User: The target is a bacterial anti-sigma factor antagonist: MSLKVNVEEKSGDVFVFTMAGSIDSDTYKILDDKVMPILDAGAKVAIFDMGGVEYISSMGLNTIFKVQRSLDKTNGTFMMTNIQPQVKKVFDIVKALPSMKVFETIEEVDAYLYKIQQDELEKGNRPL
The starting minibinder is: SDELEKKFKEVIKNPDEDRYKSVILVMLQYPDESFEEVIKIMVKAFKEEGKEIDMEYFKQFFDPKELKIIEDALNNN

Here is the predicted structure of the unmutated complex.
Amino acid sequence: MSLKVNVEEKSGDVFVFTMAGSIDSDTYKILDDKVMPILDAGAKVAIFDMGGVEYISSMGLNTIFKVQRSLDKTNGTFMMTNIQPQVKKVFDIVKALPSMKVFETIEEVDAYLYKIQQDELEKGNRPL
Amino acid sequence: SDELEKKFKEVIKNPDEDRYKSVILVMLQYPDESFEEVIKIMVKAFKEEGKEIDMEYFKQFFDPKELKIIEDALNNN
Repeated sequence: MSLKVNVEEKSGDVFVFTMAGSIDSDTYKILDDKVMPILDAGAKVAIFDMGGVEYISSMGLNTIFKVQRSLDKTNGTFMMTNIQPQVKKVFDIVKALPSMKVFETIEEVDAYLYKIQQDELEKGNRPL
Repeated sequence: SDELEKKFKEVIKNPDEDRYKSVILVMLQYPDESFEEVIKIMVKAFKEEGKEIDMEYFKQFFDPKELKIIEDALNNN
């Protein structure tokens, strides 16, 4: 089993992580090693594009919740999109999705990101 | 830890068919703990409550390496 994680900086504090493969006990560290240094450096928004993720195990779920908790501590935003049906079943079983910002498409993510950037400008803050 | 074991016992005592889903939810509340340590505590809680583990149900959430850790913990308790 393998996992590829590519990162794109959309803006100074906004990062998109595009994943392909499996997130399991063999690969969860690949995800952790890619994401956590960026969050520790102060990223405000992390977006997981899960479109290429075909499988997730309990260790994969644990890593996802670790990322969410890290951003929650810094008042950041964690979003996921393009979750495949078989992976979504795992999230549904553990009732994880109601507490997470999950979107079906990248277009919906972009719309939400635009909304939070407008909210920050109205407060007199820097855009994300 | 004592808090994690208590949480496992609370969800394991319930005769609800969602018991295993609740066990997974408890595990996810401790993302910084080692998987092996969490599993040892879970297995201890099942044994102390006199409840058997349905390994076929666990196959939905655990990969082969994770299942091996669970099986080893069952055999060592």
Where do they meet?

Expert: The binder covers a hydrophobic patch formed by target L61, F65, V90, I93 and V94, and a polar stretch around target S25, S57 and S58. Target N62, K66 and R69 line an adjoining helix. All structures and binding outcomes here are computed, and none is measured. Each variant is compared with the template, the best design so far.

User: Binder Y30, in a loop, only grazes target R69. Does Y30V make the predicted association less stable?

Expert: No, it becomes more stable, and this variant is the new template. Valine sits loosely near target N62 and R69, while binder F35 gains contact with target S58. The smaller side chain may let the loop settle, though the contacts offer no clear explanation.

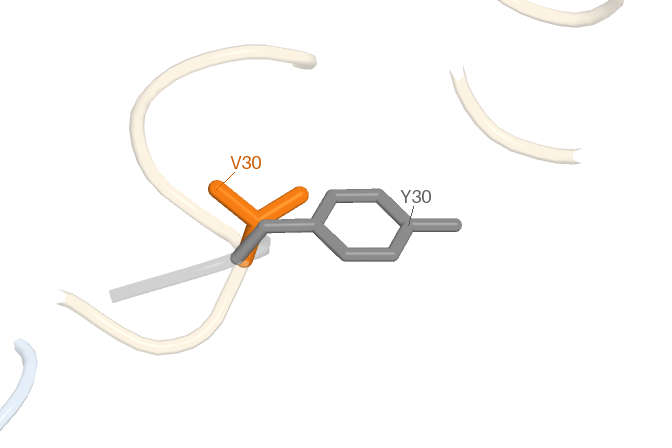
Y30V, with no target residue near enough to draw; close-ups show old side chains in gray, new ones in orange and target residues in blue. These views use one predicted model apiece and draw its polar contacts as dashes; the text goes by what most predictions agree on, which may be fewer bonds.

User: Binder M27 brushes target N62, and V38 has no steady contact. Binder D32 forms a salt bridge with target K66 but lies near the target's own D32. How would predicted binding shift with M27L+D32H+V38A?

Expert: It would strengthen greatly, so all three carry forward. The histidine packs against target Y28, D32, M59, T63 and K66 and hydrogen-bonds to N62 and T63. The backbone of binder L27 bonds to target N62, while A38 stays clear. Histidine plausibly fills a partly polar site without charge repulsion, but this variant cannot apportion credit.

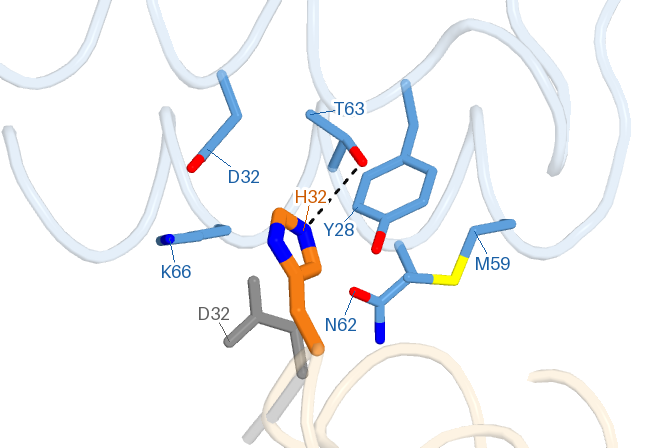
D32H beside target Y28, D32, M59, N62, T63 and K66.

User: Binder E66 rests on target S25 and hydrogen-bonds to S58 and the M59 backbone. Is the E66K variant predicted to bind worse?

Expert: Yes, far worse, with no reliable bound arrangement. A carboxylate can accept hydrogen bonds from a hydroxyl and a backbone NH. Lysine cannot and reverses the charge, which probably removes an anchor.

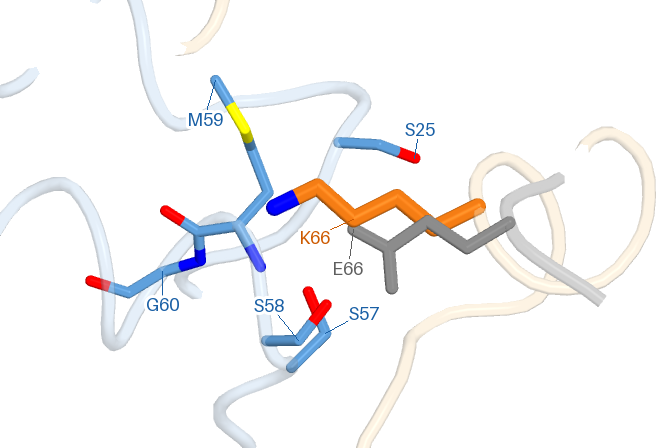
E66K overlaid on the template's pose, near target S25, S57, S58 and M59.

User: Binder L28 lies against target L61, N62 and F65, and F35 against S58, M59 and N62. Binder D63 hydrogen-bonds to target S25 and S57. Describe the predicted binding of L28F+F35M+D63F against the template.

Expert: It is much weaker, and the binder cannot be placed with confidence. Phenylalanine may crowd position 28 and cannot make aspartate's hydrogen bonds at 63, while methionine gives up a flat ring at 35. Any of these could contribute.

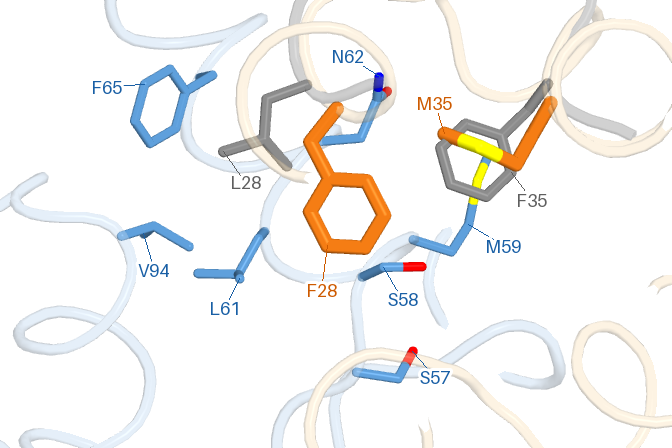
L28F and F35M overlaid on the template's pose, near target S58, M59, L61, N62 and F65.

User: The backbones of binder L27 and L28 bond to target N62, and E66 holds target S58 and M59. Does L27F+L28V+E66K make the modelled association less stable?

Expert: Yes, much less stable, with no trustworthy pose. E66K does this alone, so the variant says little about the larger ring at 27 or the shorter branch at 28.

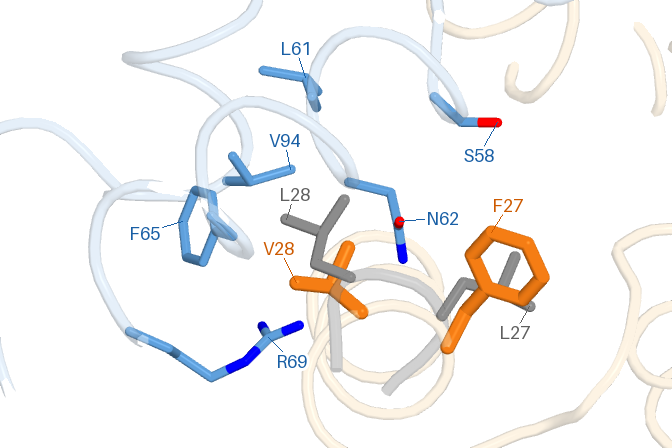
L27F and L28V overlaid on the template's pose, near target L61, N62, F65 and R69.

User: Binder H32 bonds to target N62 and T63, Q60 skims V90 and I93, and E66 bonds to S58 and M59. How would predicted binding shift with H32F+Q60A+E66L?

Expert: It would fall sharply, leaving the pose uncertain. Neither phenylalanine nor leucine has a side chain that hydrogen-bonds, so losing polar anchors is the likely cause, although their effects cannot be separated.

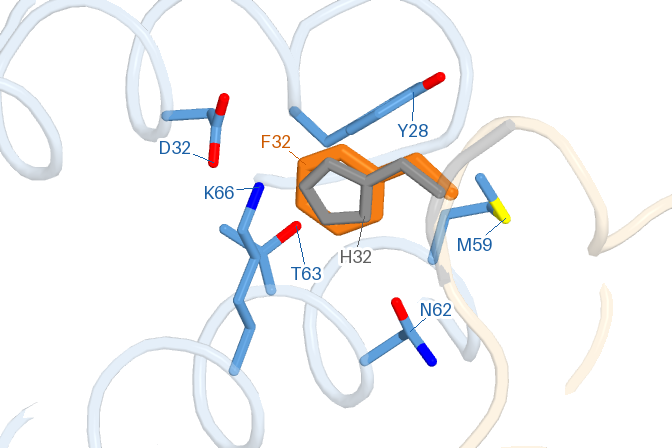
H32F among target Y28, D32, M59, N62, T63 and K66.

User: Binder F61 covers target V90, I93 and V94, and its backbone bonds to that of S58. Is F61H expected to bind worse?

Expert: Yes, worse. The backbone bond survives, but histidine packs only on target I93, and binder E66 loses its bond to target S58. A smaller, more polar ring probably covers this greasy patch less well.

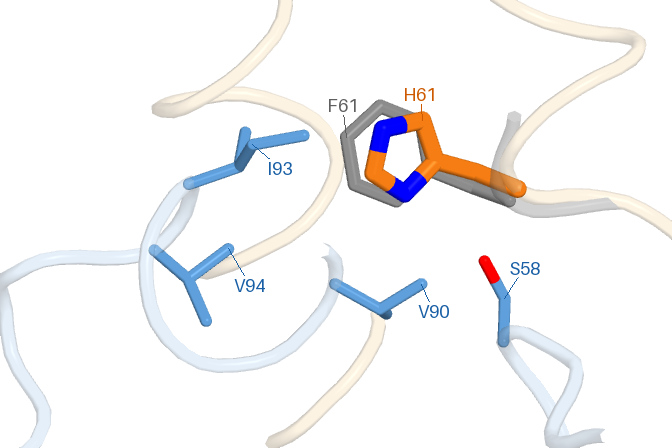
F61H beside target S58, V90, I93 and V94.

User: Binder L27 and V30 make backbone bonds to target N62, and H32 nestles between target Y28 and K66. Describe the predicted binding of L27K+V30Y+H32D against the template.

Expert: It is far weaker. All three new residues barely reach the target, and binder L28 loses its backbone bonds to target N62 and R69. Binder P31 takes up contacts instead, suggesting that this segment shifts out of its seat.

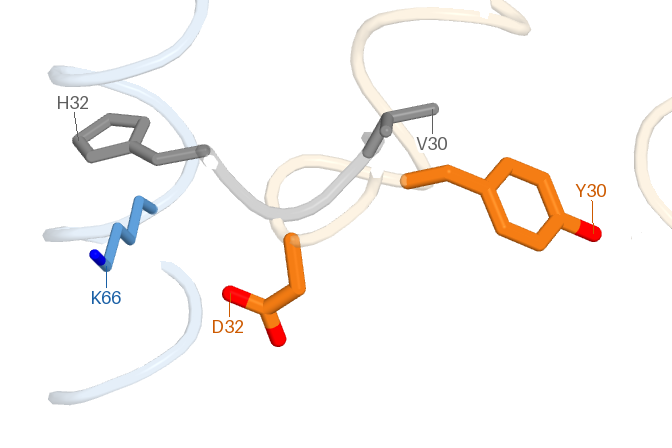
V30Y and H32D near target K66, with the template laid onto the variant's pose.

User: Binder D18, in a loop, makes no lasting target contact. Does D18E make the predicted association less stable?

Expert: No, stability is about the same, and the template stays. The longer acid just reaches target K95, probably too fleetingly to matter.

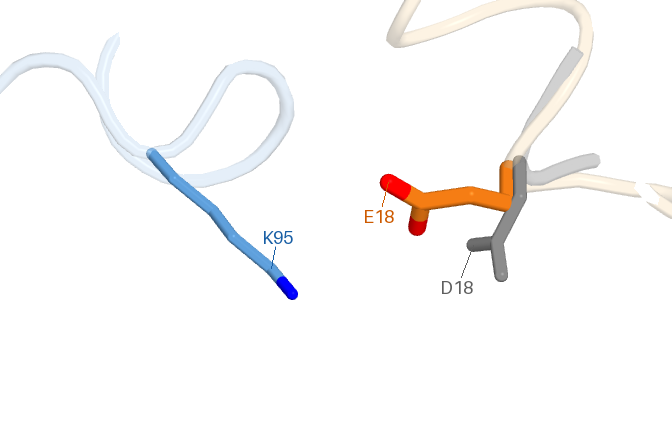
D18E near target K95.

User: Binder K21 leans on target I93, I24 on V94, and F62 on S58. How would modelled binding shift with K21Q+I24L+F62M?

Expert: It would hardly shift, so none is kept. Glutamine bonds to the backbone of target V94 and packs on V94 and K95. Leucine retains the V94 contact, while methionine only brushes target Y55 and S58. These positions may be tolerant, or gains and losses may cancel.

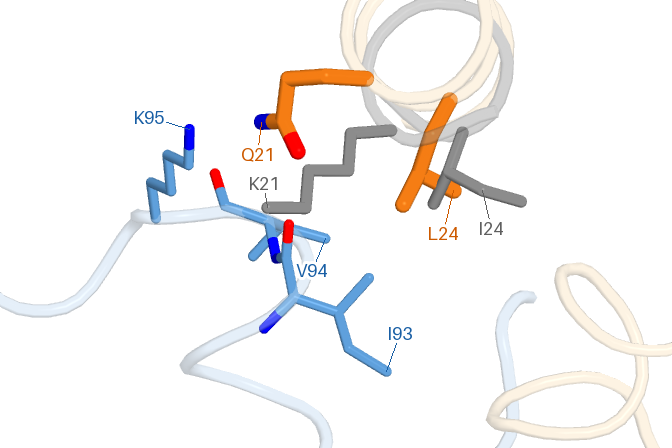
K21Q and I24L beside target I93, V94 and K95.

User: Starting again from binder K21 on target I93, is K21R predicted to bind worse?

Expert: No, about equally, and the template is unchanged. Arginine lies against target V94 and K95, where the nearby positive charge may offset the added packing.

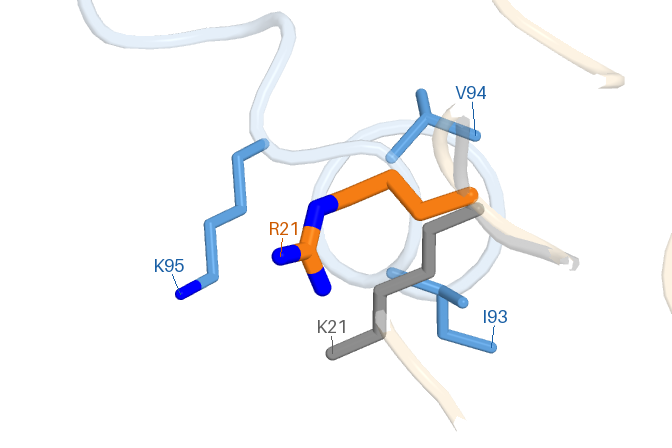
K21R beside target I93, V94 and K95.

User: Binder D63 packs on target D24, Y55 and S57 and hydrogen-bonds to S25 and S57. Describe the predicted binding of D63T against the template.

Expert: It is much weaker. Threonine touches only target D24, and binder E66 also loses its bonds to target S58 and M59. Aspartate seems to organize this polar network, which outweighs any repulsion from target D24.

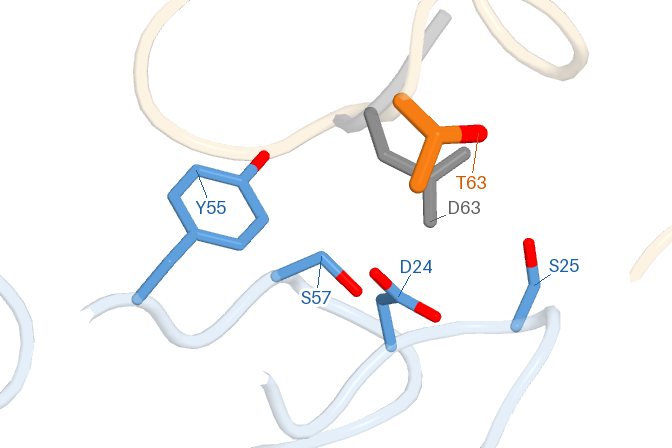
D63T beside target D24, S25, Y55 and S57.

User: Binder L27 and H32 both bond to target N62, and D63 to S25 and S57. Does L27N+H32Y+D63H make the computed association less stable?

Expert: Yes, by a large margin. Asparagine keeps the backbone bond, and tyrosine fills the histidine's site, bonding to target D32 and T63. However, binder H63 makes none of aspartate's hydrogen bonds, and F61 slips off target V90 and I93. Given D63T, position 63 is the leading suspect.

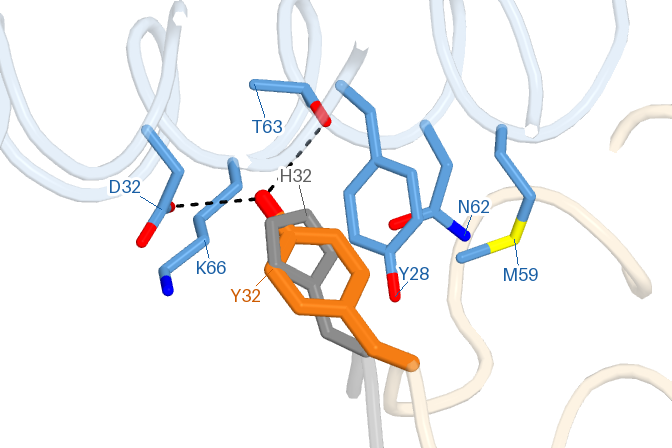
H32Y among target Y28, D32, M59, N62, T63 and K66.

User: Binder I24 touches target V94, H32 bonds to N62 and T63, and F35 spans S58, M59 and N62. How would predicted binding shift with I24L+H32E+F35I?

Expert: It would weaken greatly. Leucine still meets target V94, but isoleucine reaches only M59. Glutamate pairs with target K66, yet faces target D32 and loses most of histidine's contacts. Thinner packing at binder positions 32 and 35 probably adds to the charge conflict.

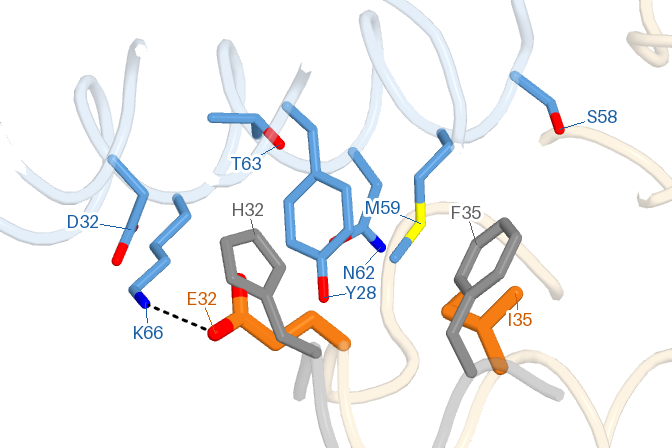
H32E and F35I near target Y28, D32, S58, M59, N62 and K66.

User: Binder V30 and H32 bond to target N62, while Q60 grazes V90 and I93. Is V30Y+H32D+Q60L expected to bind worse?

Expert: Yes, far worse. Neither the tyrosine nor the aspartate holds a steady contact, leucine merely skims target V90, and binder L27 loses its bond to N62. As before, pairing V30Y with H32D appears to loosen this segment.

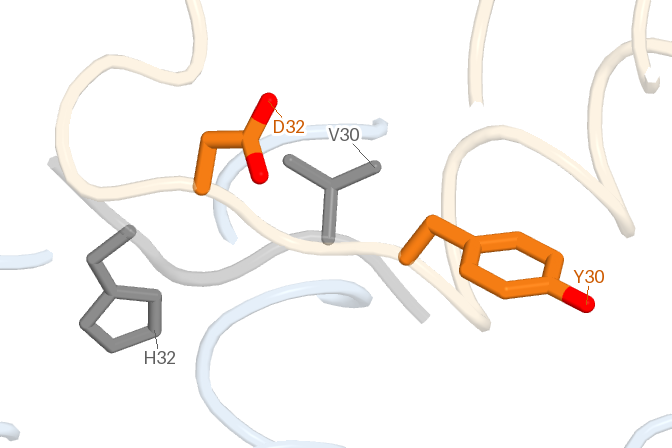
V30Y and H32D, with the template laid onto the variant's pose and no target residue near enough to draw.

User: Binder H32 packs on target Y28, D32, M59, T63 and K66. Describe the predicted binding of H32D alone against the template.

Expert: It is weaker. Aspartate touches target Y28 and regains the K66 salt bridge, but sits near target D32 and loses the bonds to N62 and T63. This isolates a benefit of histidine, probably its shape and hydrogen bonding. The drop is smaller than when V30Y and a third mutation accompany it, so those likely add harm.

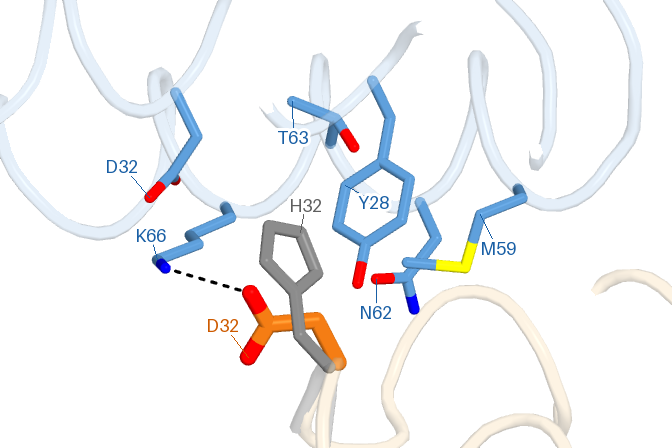
H32D among target Y28, D32, M59, N62, T63 and K66.

User: Binder R19 has no steady contact, K21 rests on target I93, and I24 on V94. Does R19A+K21R+I24L make the predicted association less stable?

Expert: No, it becomes more stable, and all three are kept. Alanine stays off the target, arginine packs on target V94 and K95, and binder L25 and L28 join L24 around V94. Fuller burial of that valine may explain the gain. K21R alone changes little and R19A is never isolated, so no single mutation earns the credit.

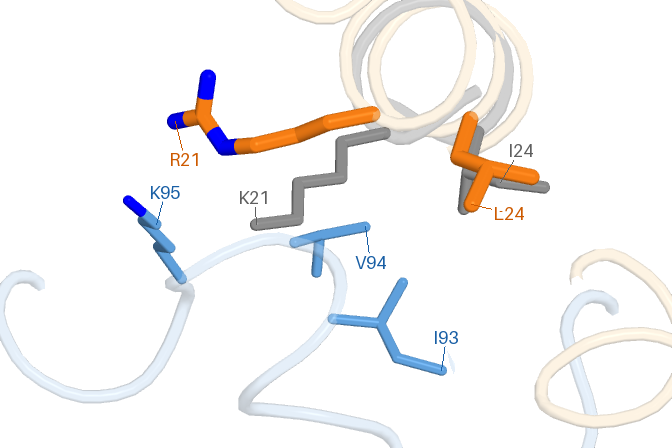
K21R and I24L beside target I93, V94 and K95.

User: Which design is best overall?

Expert: That last variant, which is predicted to bind far better than the start and has a confidently modelled interface. It carries R19A+K21R+I24L+M27L+Y30V+D32H+V38A.

Its sequence is: SDELEKKFKEVIKNPDEDAYRSVLLVLLQVPHESFEEAIKIMVKAFKEEGKEIDMEYFKQFFDPKELKIIEDALNNN

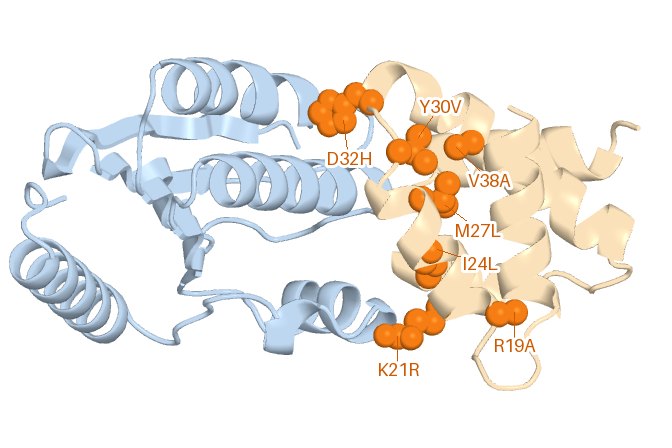
The final complex, with the target pale blue, the binder pale orange and side chains that differ from the start as orange spheres.

User: What does this target want from a binder?

Expert: The predictions favor hydrogen-bond acceptors at binder positions 63 and 66: aspartate for target S25 and S57, and glutamate for S58 and the M59 backbone. They favor phenylalanine at 61 over target V90, I93 and V94, and histidine at 32 between target Y28, T63 and K66.

The best model also has leucines at 24, 25 and 28 around target V94, and F35 against target S58, M59 and N62, though their individual worth is untested. A small valine at 30 is preferred to tyrosine, in a segment whose backbone bonds to target N62. Binder positions 18 and 21 look more forgiving.

The predictions argue against lysine at 66, threonine at 63, a polar ring at 61, and an acid at 32, even one that pairs with target K66.